The site on this acylphosphatase posed a mixed chemical problem: its largely helical surface placed aromatic and aliphatic side chains among amides, hydroxyls and charges, so a binder had to cover nonpolar patches while satisfying their polar neighbors. All structures and binding effects described here were computed, and none were measured.

Target sequence: MDGRYYNVTVTGDVQDIGFRNFIESTANLYHVRGYVFNDPDGSVRMLCGGSVESVNELFHAIQTRAPPGISIGQFVKDEIITDIDLNIPSEFLKLGTDEIADIGRKLEGC

Starting antibody Fv: VH: EVQLQQSGPELVQPGASVKISCKTSGYTSYTNLFHWVKQSHGKSLEWIGGILLSDGKTSYKQSFKDKATLTVDKSSSTAYMELNSLTSEDSAVYYCATILGLYWGQGTLVTVSA VL: DILLTQSPAILSVSPGERVSFSCRASQSVDIFLHWFQQRINGSPRLLIEYISKLASGIPSRFSGSGSGTDFTLTINSVESEDIADYYCQQFKNRLSTFGSGTKLEIK

Structure prediction before any mutation:
């Protein structure tokens, strides 16, 4: 196993296109796989997969080097420990509404 | 406080190769992406390429793909750049840096002389 | 490759003056535009990231602005310690370009 999986929730004044663009680009800089999207509850959600080093660098960058205008309330990460293949994309992607729905259908099939 | 310590100056003959090291200290698990930058005397900064410490994956500026080879030694937290087939045009100061240039090494002077 | 063109090549000003450095990209770089200072015999030092975010420890007389392809670094009251070369950089998806640089001279 060459990677770890995390479910991350970021609260605050965070639903801004620049924030998700920053997360997408930074994750790809560190070769972290996964996706980021706006949750209807006002938070930003991520599913992240990668080496411990790369994922930790991503999380540190989000909390310390986010672009102007972002105000993080809480950064909550939960490690996902599973034998099941989560079918995470080979890159890190910013998701729209249709993409989120499609991922939900795939996870329900588990 | 991450510190990047580069290897010392190199004086080499044309046609030779040189390998420059960049060792991190003041450890955090957050210093995974290294960049290399060339600066010829009196000239601007030139990005060469980058490498991830965790998996050794590289990206290069096209003009450096046949000149530079980036490697890492994860166990010693050291990044390396090898420059091959040296000419006088390769004489420069070479820097290593962390992600987005937050931390920089002190530079390594490479001089290629006849 | 994205080209970053800085102008002018040299700025010569008196202490206390306001100065602006221009950086133009050959195509949009979104938010991924950063500024560096390099004093003589020194390593580059991060000043501004993501267009306008002042890096830790950088004096508030420095600021950044712009969008799309046109970006500006401003020093609102130049001090003698600001004698340096200034570079813009774009950095997205493991590929990066530096600008041509602008030298700041103080009379």
């Amino acid at each position: 196993m060459d990677g770890r999986y995390y479910n991350v929730t970021v609260t605050g004044d965070v639903q801004d296109i620049g924030f998700r663009n920053f997360i997408e680009s930074t994750a790809n800089l560190y070769h972290v796989r996964g996706y980021v999207f706006n949750d209807p509850d006002g938070s930003v959600r991520m599913l992240c997969g990668g080496s411990v080093e790369s994922v930790n660098e991503l999380f540190h960058a989000i909390q310390t080097r986010a672009p102007p205008g972002i105000s993080i309330g809480q950064f909550v990460k939960d490690e996902i420990i599973t034998d099941i293949d989560l079918n995470i994309p080979s890159e890190f992607l910013k998701l729209g509404t249709d993409e989120i729905a499609d991922i939900g259908r795939k996870l329900e099939g588990c | 406080e991450v510190q990047l310590q580069q290897s010392g100056p190199e004086l080499v003959q044309p046609g030779a190769s040189v390998k420059i090291s960049c060792k991190t200290s003041g450890y955090t698990s957050y210093t995974n992406l290294f960049h290399w930058v060339k600066q010829s005397h009196g000239k601007s900064l030139e990005w060469i390429g980058g490498i991830l410490l965790s998996d050794g994956k590289t990206s290069y500026k096209q003009s450096f793909k046949d000149k530079a080879t980036l490697t890492v030694d994860k166990s010693s937290s050291t990044a390396y750049m090898e420059l091959n087939s040296l000419t006088s045009e390769d004489s420069a100061v070479y820097y290593c840096a962390t992600i987005l240039g937050l931390y920089w090494g002190q530079g390594t002077l490479v001089t290629v002389s006849a | 490759d994205i080209l970053l063109t800085q102008s002018p090549a040299i700025l010569s000003v008196s202490p206390g003056e306001r100065v602006s450095f221009s950086c133009r990209a050959s195509q949009s770089v979104d938010i991924f535009l950063h500024w560096f200072q390099q004093r003589i015999n020194g390593s580059p030092r991060l000043l501004i990231e993501y267009i306008s975010k002042l890096a830790s420890g950088i004096p508030s007389r420095f600021s950044g602005s712009g969008s799309g392809t046109d970006f500006t670094l401003t020093i609102n009251s130049v001090e003698s310690e600001d004698i340096a070369d200034y570079y813009c950089q774009q950095f997205k998806n493991r590929l990066s370009t530096f600008g041509s640089g602008t030298k700041l001279e103080i009379k």

Residues were numbered sequentially along each chain, with antibody residues labeled heavy or light. Each design was made from, and compared with, the working design, the best one so far.

## Design 1

Light Ile31, which packed against target Phe22 and Pro67, was changed to Phe. The mutation was predicted to be harmless but no improvement, and was not kept. The ring retained both partners and reached target Gly18 and Asn21, apparently to no advantage.

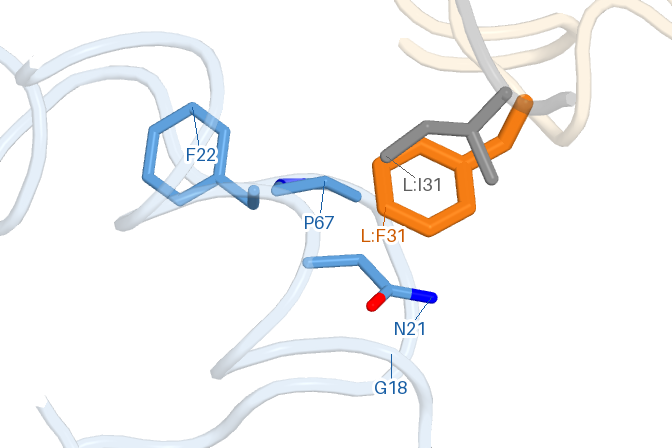
Light Ile31 to Phe near target Gly18, Asn21, Phe22 and Pro67, with the old side chain gray, the new orange and the target blue. The close-ups each come from a single predicted structure, whose polar contacts are dashed; the text follows the consensus of the predictions, so the two can differ.

## Design 2

Light Glu49 to Tyr replaced a salt-bridge partner of target Arg65, while light Arg94 to Gly removed a side chain touching target Leu29 and hydrogen-bonding to His31. Predicted binding diminished sharply, and no reliable complex emerged. Either lost polar interaction could have been responsible.

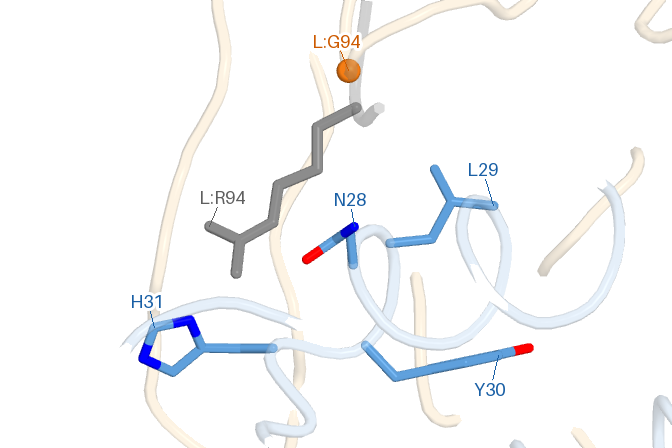
Light Arg94 to Gly, overlaid on the earlier pose, near target Leu29 and His31.

## Design 3

Heavy Leu52 to Ile was paired with light Lys53 to Leu. The leucine had rested on target Tyr30 and His31; the lysine had hydrogen-bonded to the backbone of target Thr64 and Ala66. The pair was predicted to be very harmful, leaving the binding mode uncertain. Leu cannot donate side-chain hydrogen bonds, although the heavy mutation may also have mattered.

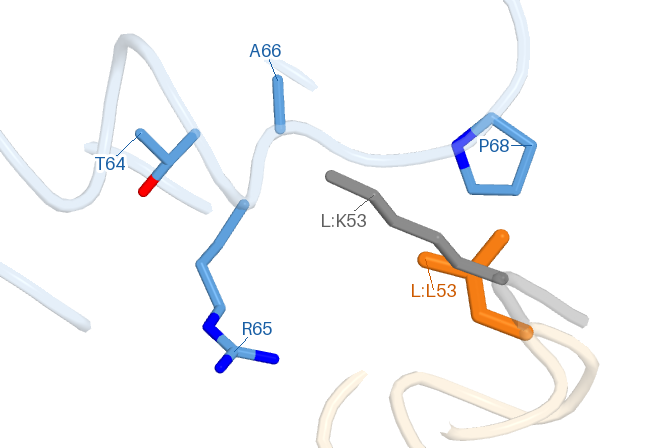
Light Lys53 to Leu near target Thr64, Arg65, Ala66 and Pro68.

## Design 4

Heavy Ser54, hydrogen-bonded to target Ser54, became His, and light Phe32, lying against target Asn21, Phe22 and Ser25, became Trp. Together they were predicted to diminish binding greatly. No dependable pose was found; either larger side chain might have crowded the interface.

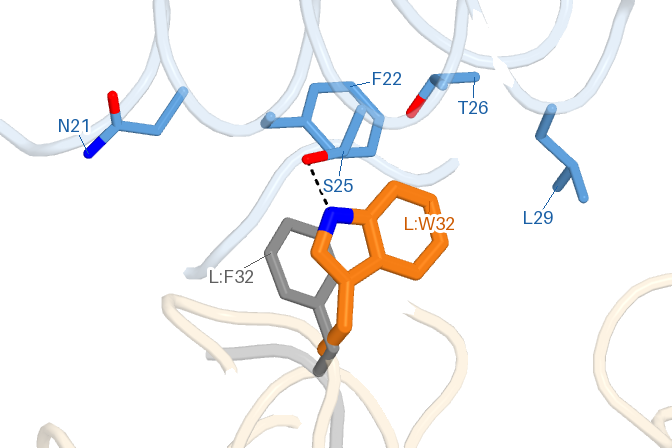
Light Phe32 to Trp near target Asn21, Phe22 and Ser25.

## Design 5

Heavy Leu33 to Gln altered a contact with target Leu29 and Tyr30, and light Arg94 to Lys altered one with target Leu29 and His31. The predicted effect was severely harmful, with no settled placement. An amide probably suited the nonpolar patch poorly, but the lysine's share was unresolved.

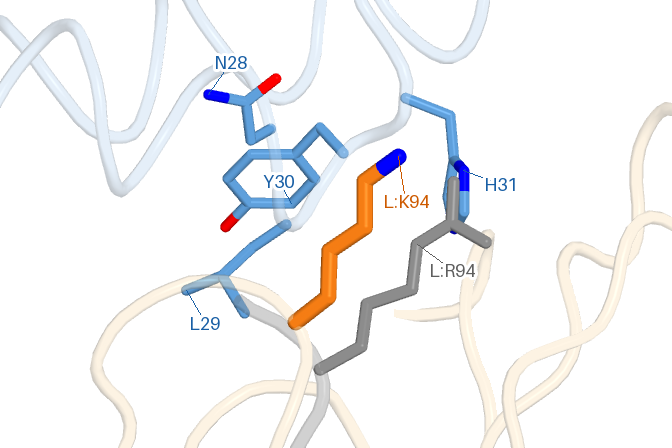
Light Arg94 to Lys near target Leu29 and His31.

## Design 6

Heavy Ser54 to His was tested alone, again replacing the hydroxyl bonded to target Ser54. It was predicted to be very harmful and gave no trustworthy pose. The imidazole may have been too bulky. Since this mutation sufficed, design 4 said little about Trp at light position 32.

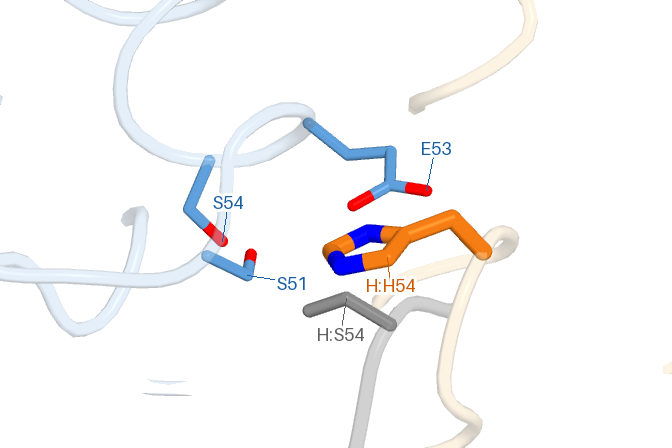
Heavy Ser54 to His near target Ser51, Glu53 and Ser54.

## Design 7

Heavy Asp55 to Tyr and heavy Leu102 to Arg changed residues that only grazed target His31 and Arg65, respectively. A steep fall in binding was predicted, and the complex was poorly defined. Such faint contacts did not explain it, though repulsion between the arginines was conceivable.

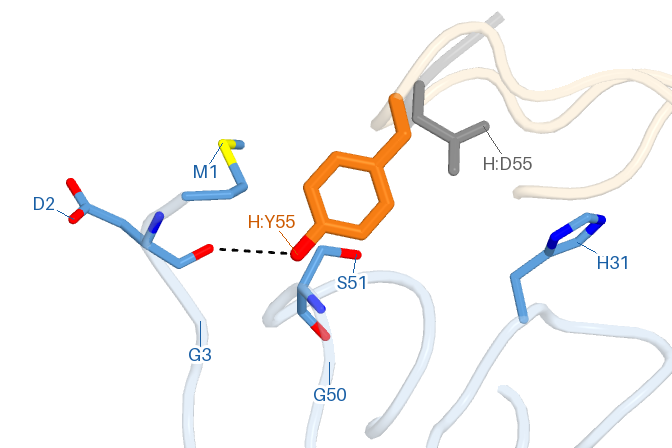
Heavy Asp55 to Tyr near target His31, Gly50 and Ser51.

## Design 8

Light Tyr50, packed against target Phe22 and Pro67, became Leu, while light Lys53, the donor to the target's Thr64 and Ala66 backbone, became Arg. The combination was predicted to be strongly harmful, yielding no reliable pose. Positive charge was preserved, suggesting that the missing ring or arginine's different shape mattered.

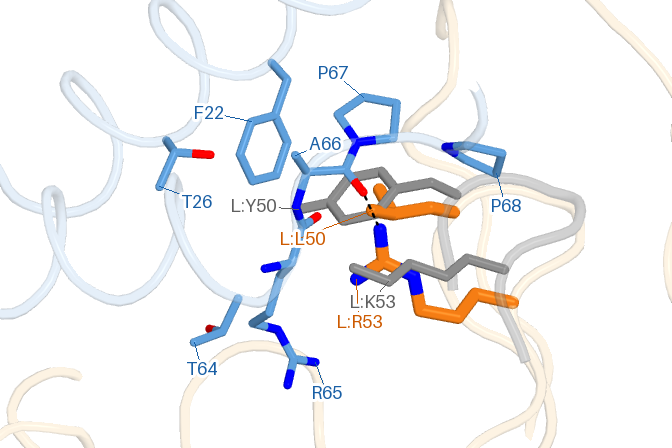
Light Tyr50 to Leu and Lys53 to Arg near target Phe22, Thr64, Ala66 and Pro67.

## Design 9

Heavy Leu33, in contact with target Leu29 and Tyr30, was changed to Met. This alone was predicted to diminish binding greatly, and the antibody could not be placed with confidence. Because Met is also nonpolar, shape seemed to count as well as hydrophobicity.

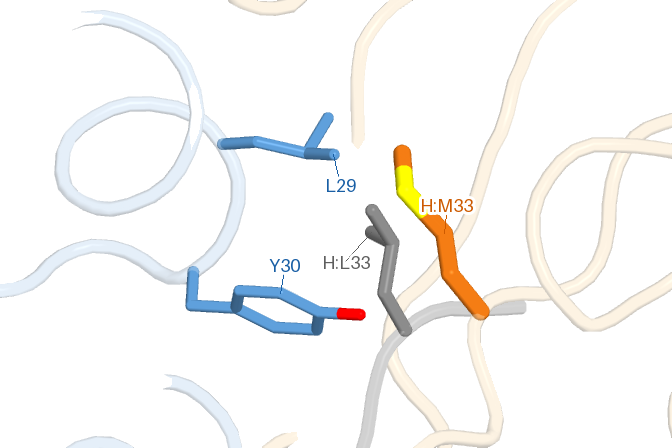
Heavy Leu33 to Met near target Leu29 and Tyr30.

## Design 10

Light Lys53 to Ser shortened the side chain that bonded to the target backbone and lay against target Arg65 and Pro68. The prediction was of great harm, without a credible complex. Ser probably could not reach the carbonyls that the long lysine had engaged.

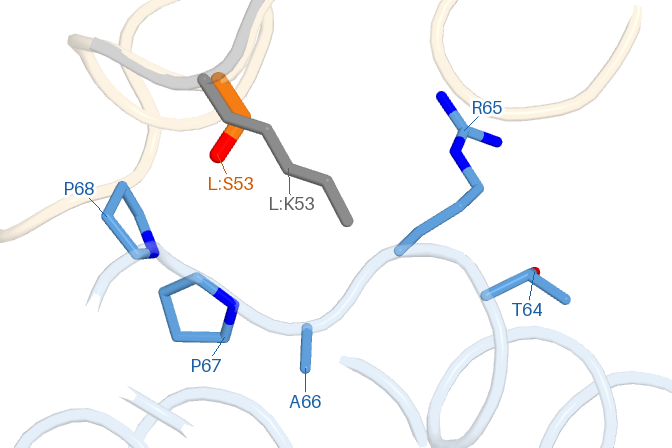
Light Lys53 to Ser, overlaid on the earlier pose, near target Thr64, Ala66 and Pro68.

## Design 11

Heavy Tyr30, which leaned on target Asn56 and His60, was replaced by His. Binding was predicted to diminish markedly, and the pose became doubtful. A smaller, more polar ring may have covered this helix face less well.

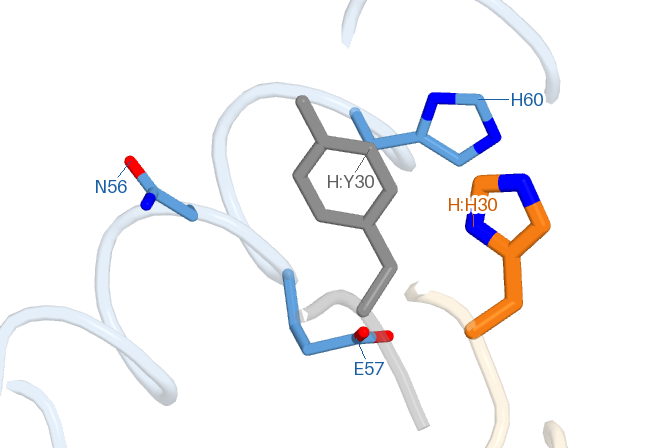
Heavy Tyr30 to His near target Asn56, Glu57 and His60.

## Design 12

Heavy Leu33 to Ile moved the branch point of the side chain contacting target Leu29 and Tyr30. It was predicted to be harmful, though less so than Met, and again gave no secure pose. Even an isomer apparently failed to reproduce leucine's fit. The starting sequence remained the working design.

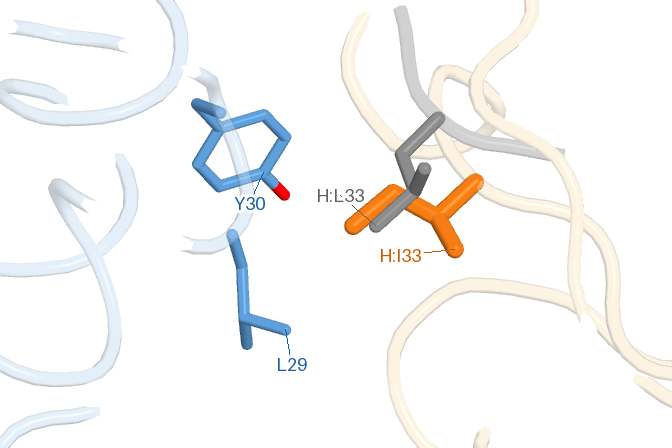
Heavy Leu33 to Ile near target Leu29 and Tyr30.

## Design 13

Light Phe91, packed on target Leu29, became Leu, and light Lys92, which had no persistent target contact, became Arg. The pair was predicted to boost binding greatly and entered the working design.

Light Leu91 still met target Leu29, while light Arg92 merely brushed target Asn21, Glu24 and Ser25. Neighboring light Asn93 gained a backbone hydrogen bond to target Ser25 and both packed against and hydrogen-bonded to Asn28, whereas light Arg94 left target Leu29. The loop had probably reseated, but neither mutation could be credited separately.

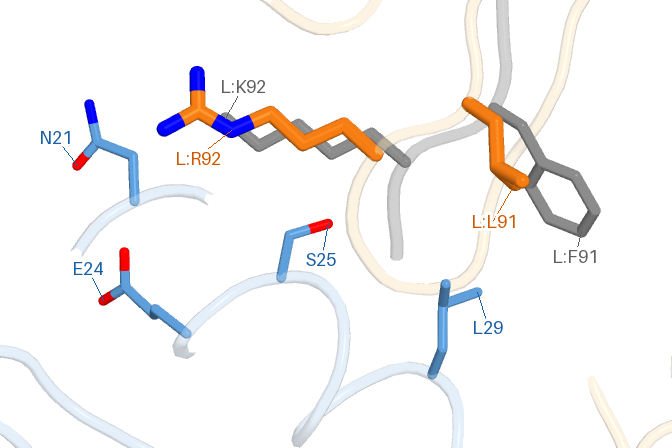
Light Phe91 to Leu and Lys92 to Arg near target Asn21, Glu24, Ser25 and Leu29.

## Design 14

Heavy Tyr30, now against target Asn56, Glu57 and His60, was changed to Phe. The mutation was predicted to be helpful and was carried forward. The ring kept target Glu57 and His60 but released Asn56. Taken with the His result, this suggested a preference for a less polar six-membered ring.

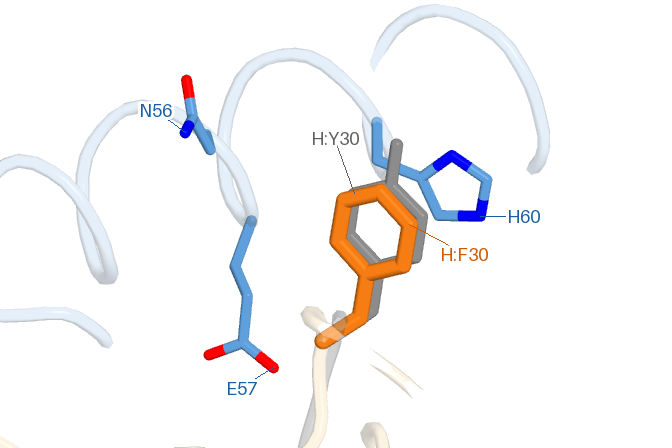
Heavy Tyr30 to Phe near target Asn56, Glu57 and His60.

## Design 15

Light Tyr50 to Leu was tried alone, replacing the ring on target Phe22 and Pro67. It was predicted to be very harmful. Leu touched both residues but presumably lacked the broad aromatic face that favors phenylalanine and proline. Elsewhere, light Asn93 lost target Asn28, while heavy Ser54 regained its bond to target Ser54 and light Arg94 returned to target Leu29.

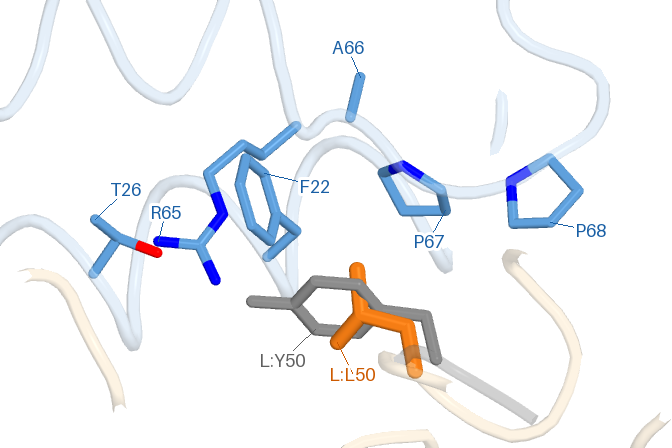
Light Tyr50 to Leu near target Phe22 and Pro67.

## Design 16

Light Asn93, hydrogen-bonded to target Ser25 and Asn28, became Tyr. A large drop in binding was predicted. Tyr packed on target Glu24, Ser25 and Asn28 and hydrogen-bonded to Glu24, which also gained a salt bridge with light Arg92. These additions apparently could not offset losing both original hydrogen bonds and the packing of light Arg94 on target Asn28.

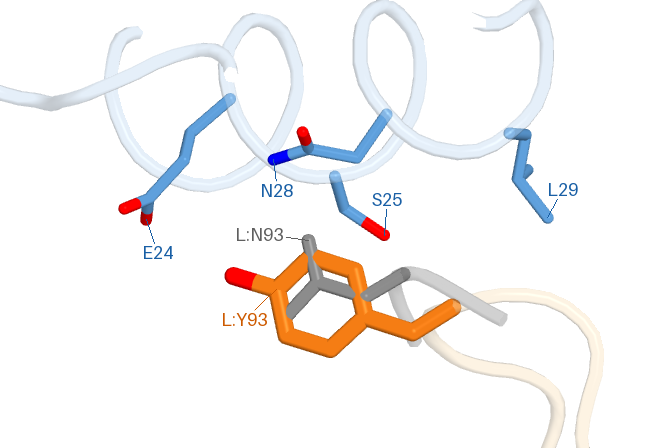
Light Asn93 to Tyr near target Glu24, Ser25 and Asn28.

## Design 17

Heavy Ser29, only in glancing contact with target Glu57, was changed to Leu. This was predicted to boost binding and joined the working design. The leucine packed on target His60, probably extending the nonpolar cover provided by heavy Phe30.

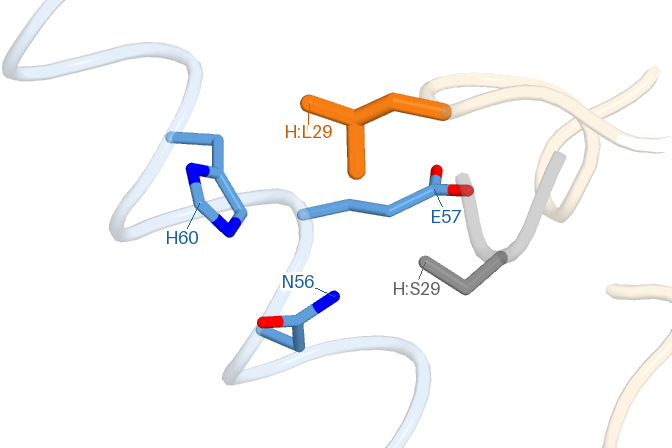
Heavy Ser29 to Leu, with the old binder overlaid on the new pose, near target Glu57 and His60.

## Design 18

Heavy Ile99, packed on target Leu29 and Tyr30, became Asn. Light Arg94, hydrogen-bonded to target His31 and the Asn28 backbone, became Lys. Together the mutations were predicted to be very harmful.

Heavy Asn99 left the nonpolar patch and made a backbone hydrogen bond to target Arg65; light Lys94 kept only packing on target His31. Heavy Leu29 and Phe30 also lost contacts, suggesting a wider shift that either mutation could have caused.

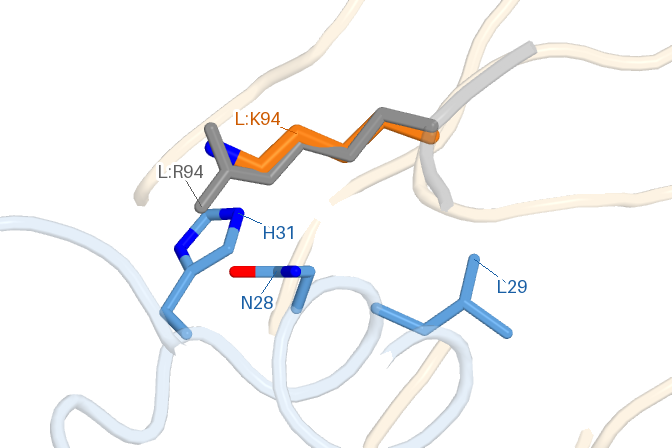
Light Arg94 to Lys near target Asn28, Leu29 and His31.

## Preferences of the site

Design 17 was the best overall, with a confidently modelled interface and much stronger predicted binding than the start. It carried heavy Ser29 to Leu and Tyr30 to Phe, and light Phe91 to Leu and Lys92 to Arg.

Final sequence: VH: EVQLQQSGPELVQPGASVKISCKTSGYTLFTNLFHWVKQSHGKSLEWIGGILLSDGKTSYKQSFKDKATLTVDKSSSTAYMELNSLTSEDSAVYYCATILGLYWGQGTLVTVSA VL: DILLTQSPAILSVSPGERVSFSCRASQSVDIFLHWFQQRINGSPRLLIEYISKLASGIPSRFSGSGSGTDFTLTINSVESEDIADYYCQQLRNRLSTFGSGTKLEIK

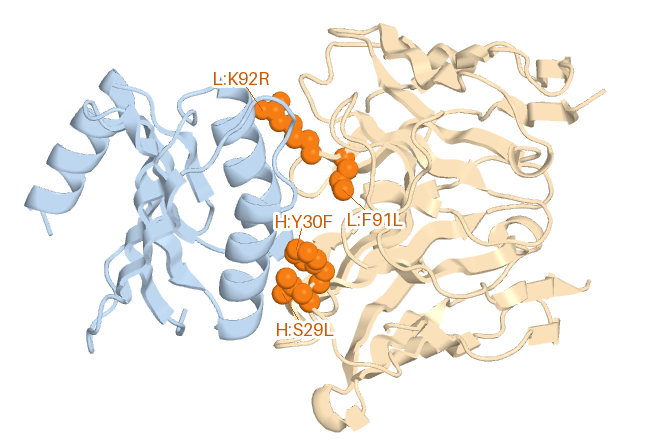
The final complex, with the target pale blue, the binder pale orange and side chains differing from the start as orange spheres.

The predictions favored well-fitted nonpolar side chains on three patches: heavy Leu33, accompanied by heavy Ile99, on target Leu29 and Tyr30; heavy Leu29 and Phe30 around target His60; and aromatic light Tyr50 on target Phe22 and Pro67. They also favored light Leu91 and Arg92 as a pair, compact light Asn93 at target Asn28, long light Lys53 reaching the target's Thr64 and Ala66 backbone, and small heavy Ser54. Light Glu49 and Arg94 made polar contacts with target Arg65 and His31, respectively, but were never changed alone.

The predictions disfavored His at heavy 30 or 54, even conservative replacements of heavy Leu33, loss of the ring at light 50, Ser at light 53, and added bulk that cost hydrogen bonds at light 93.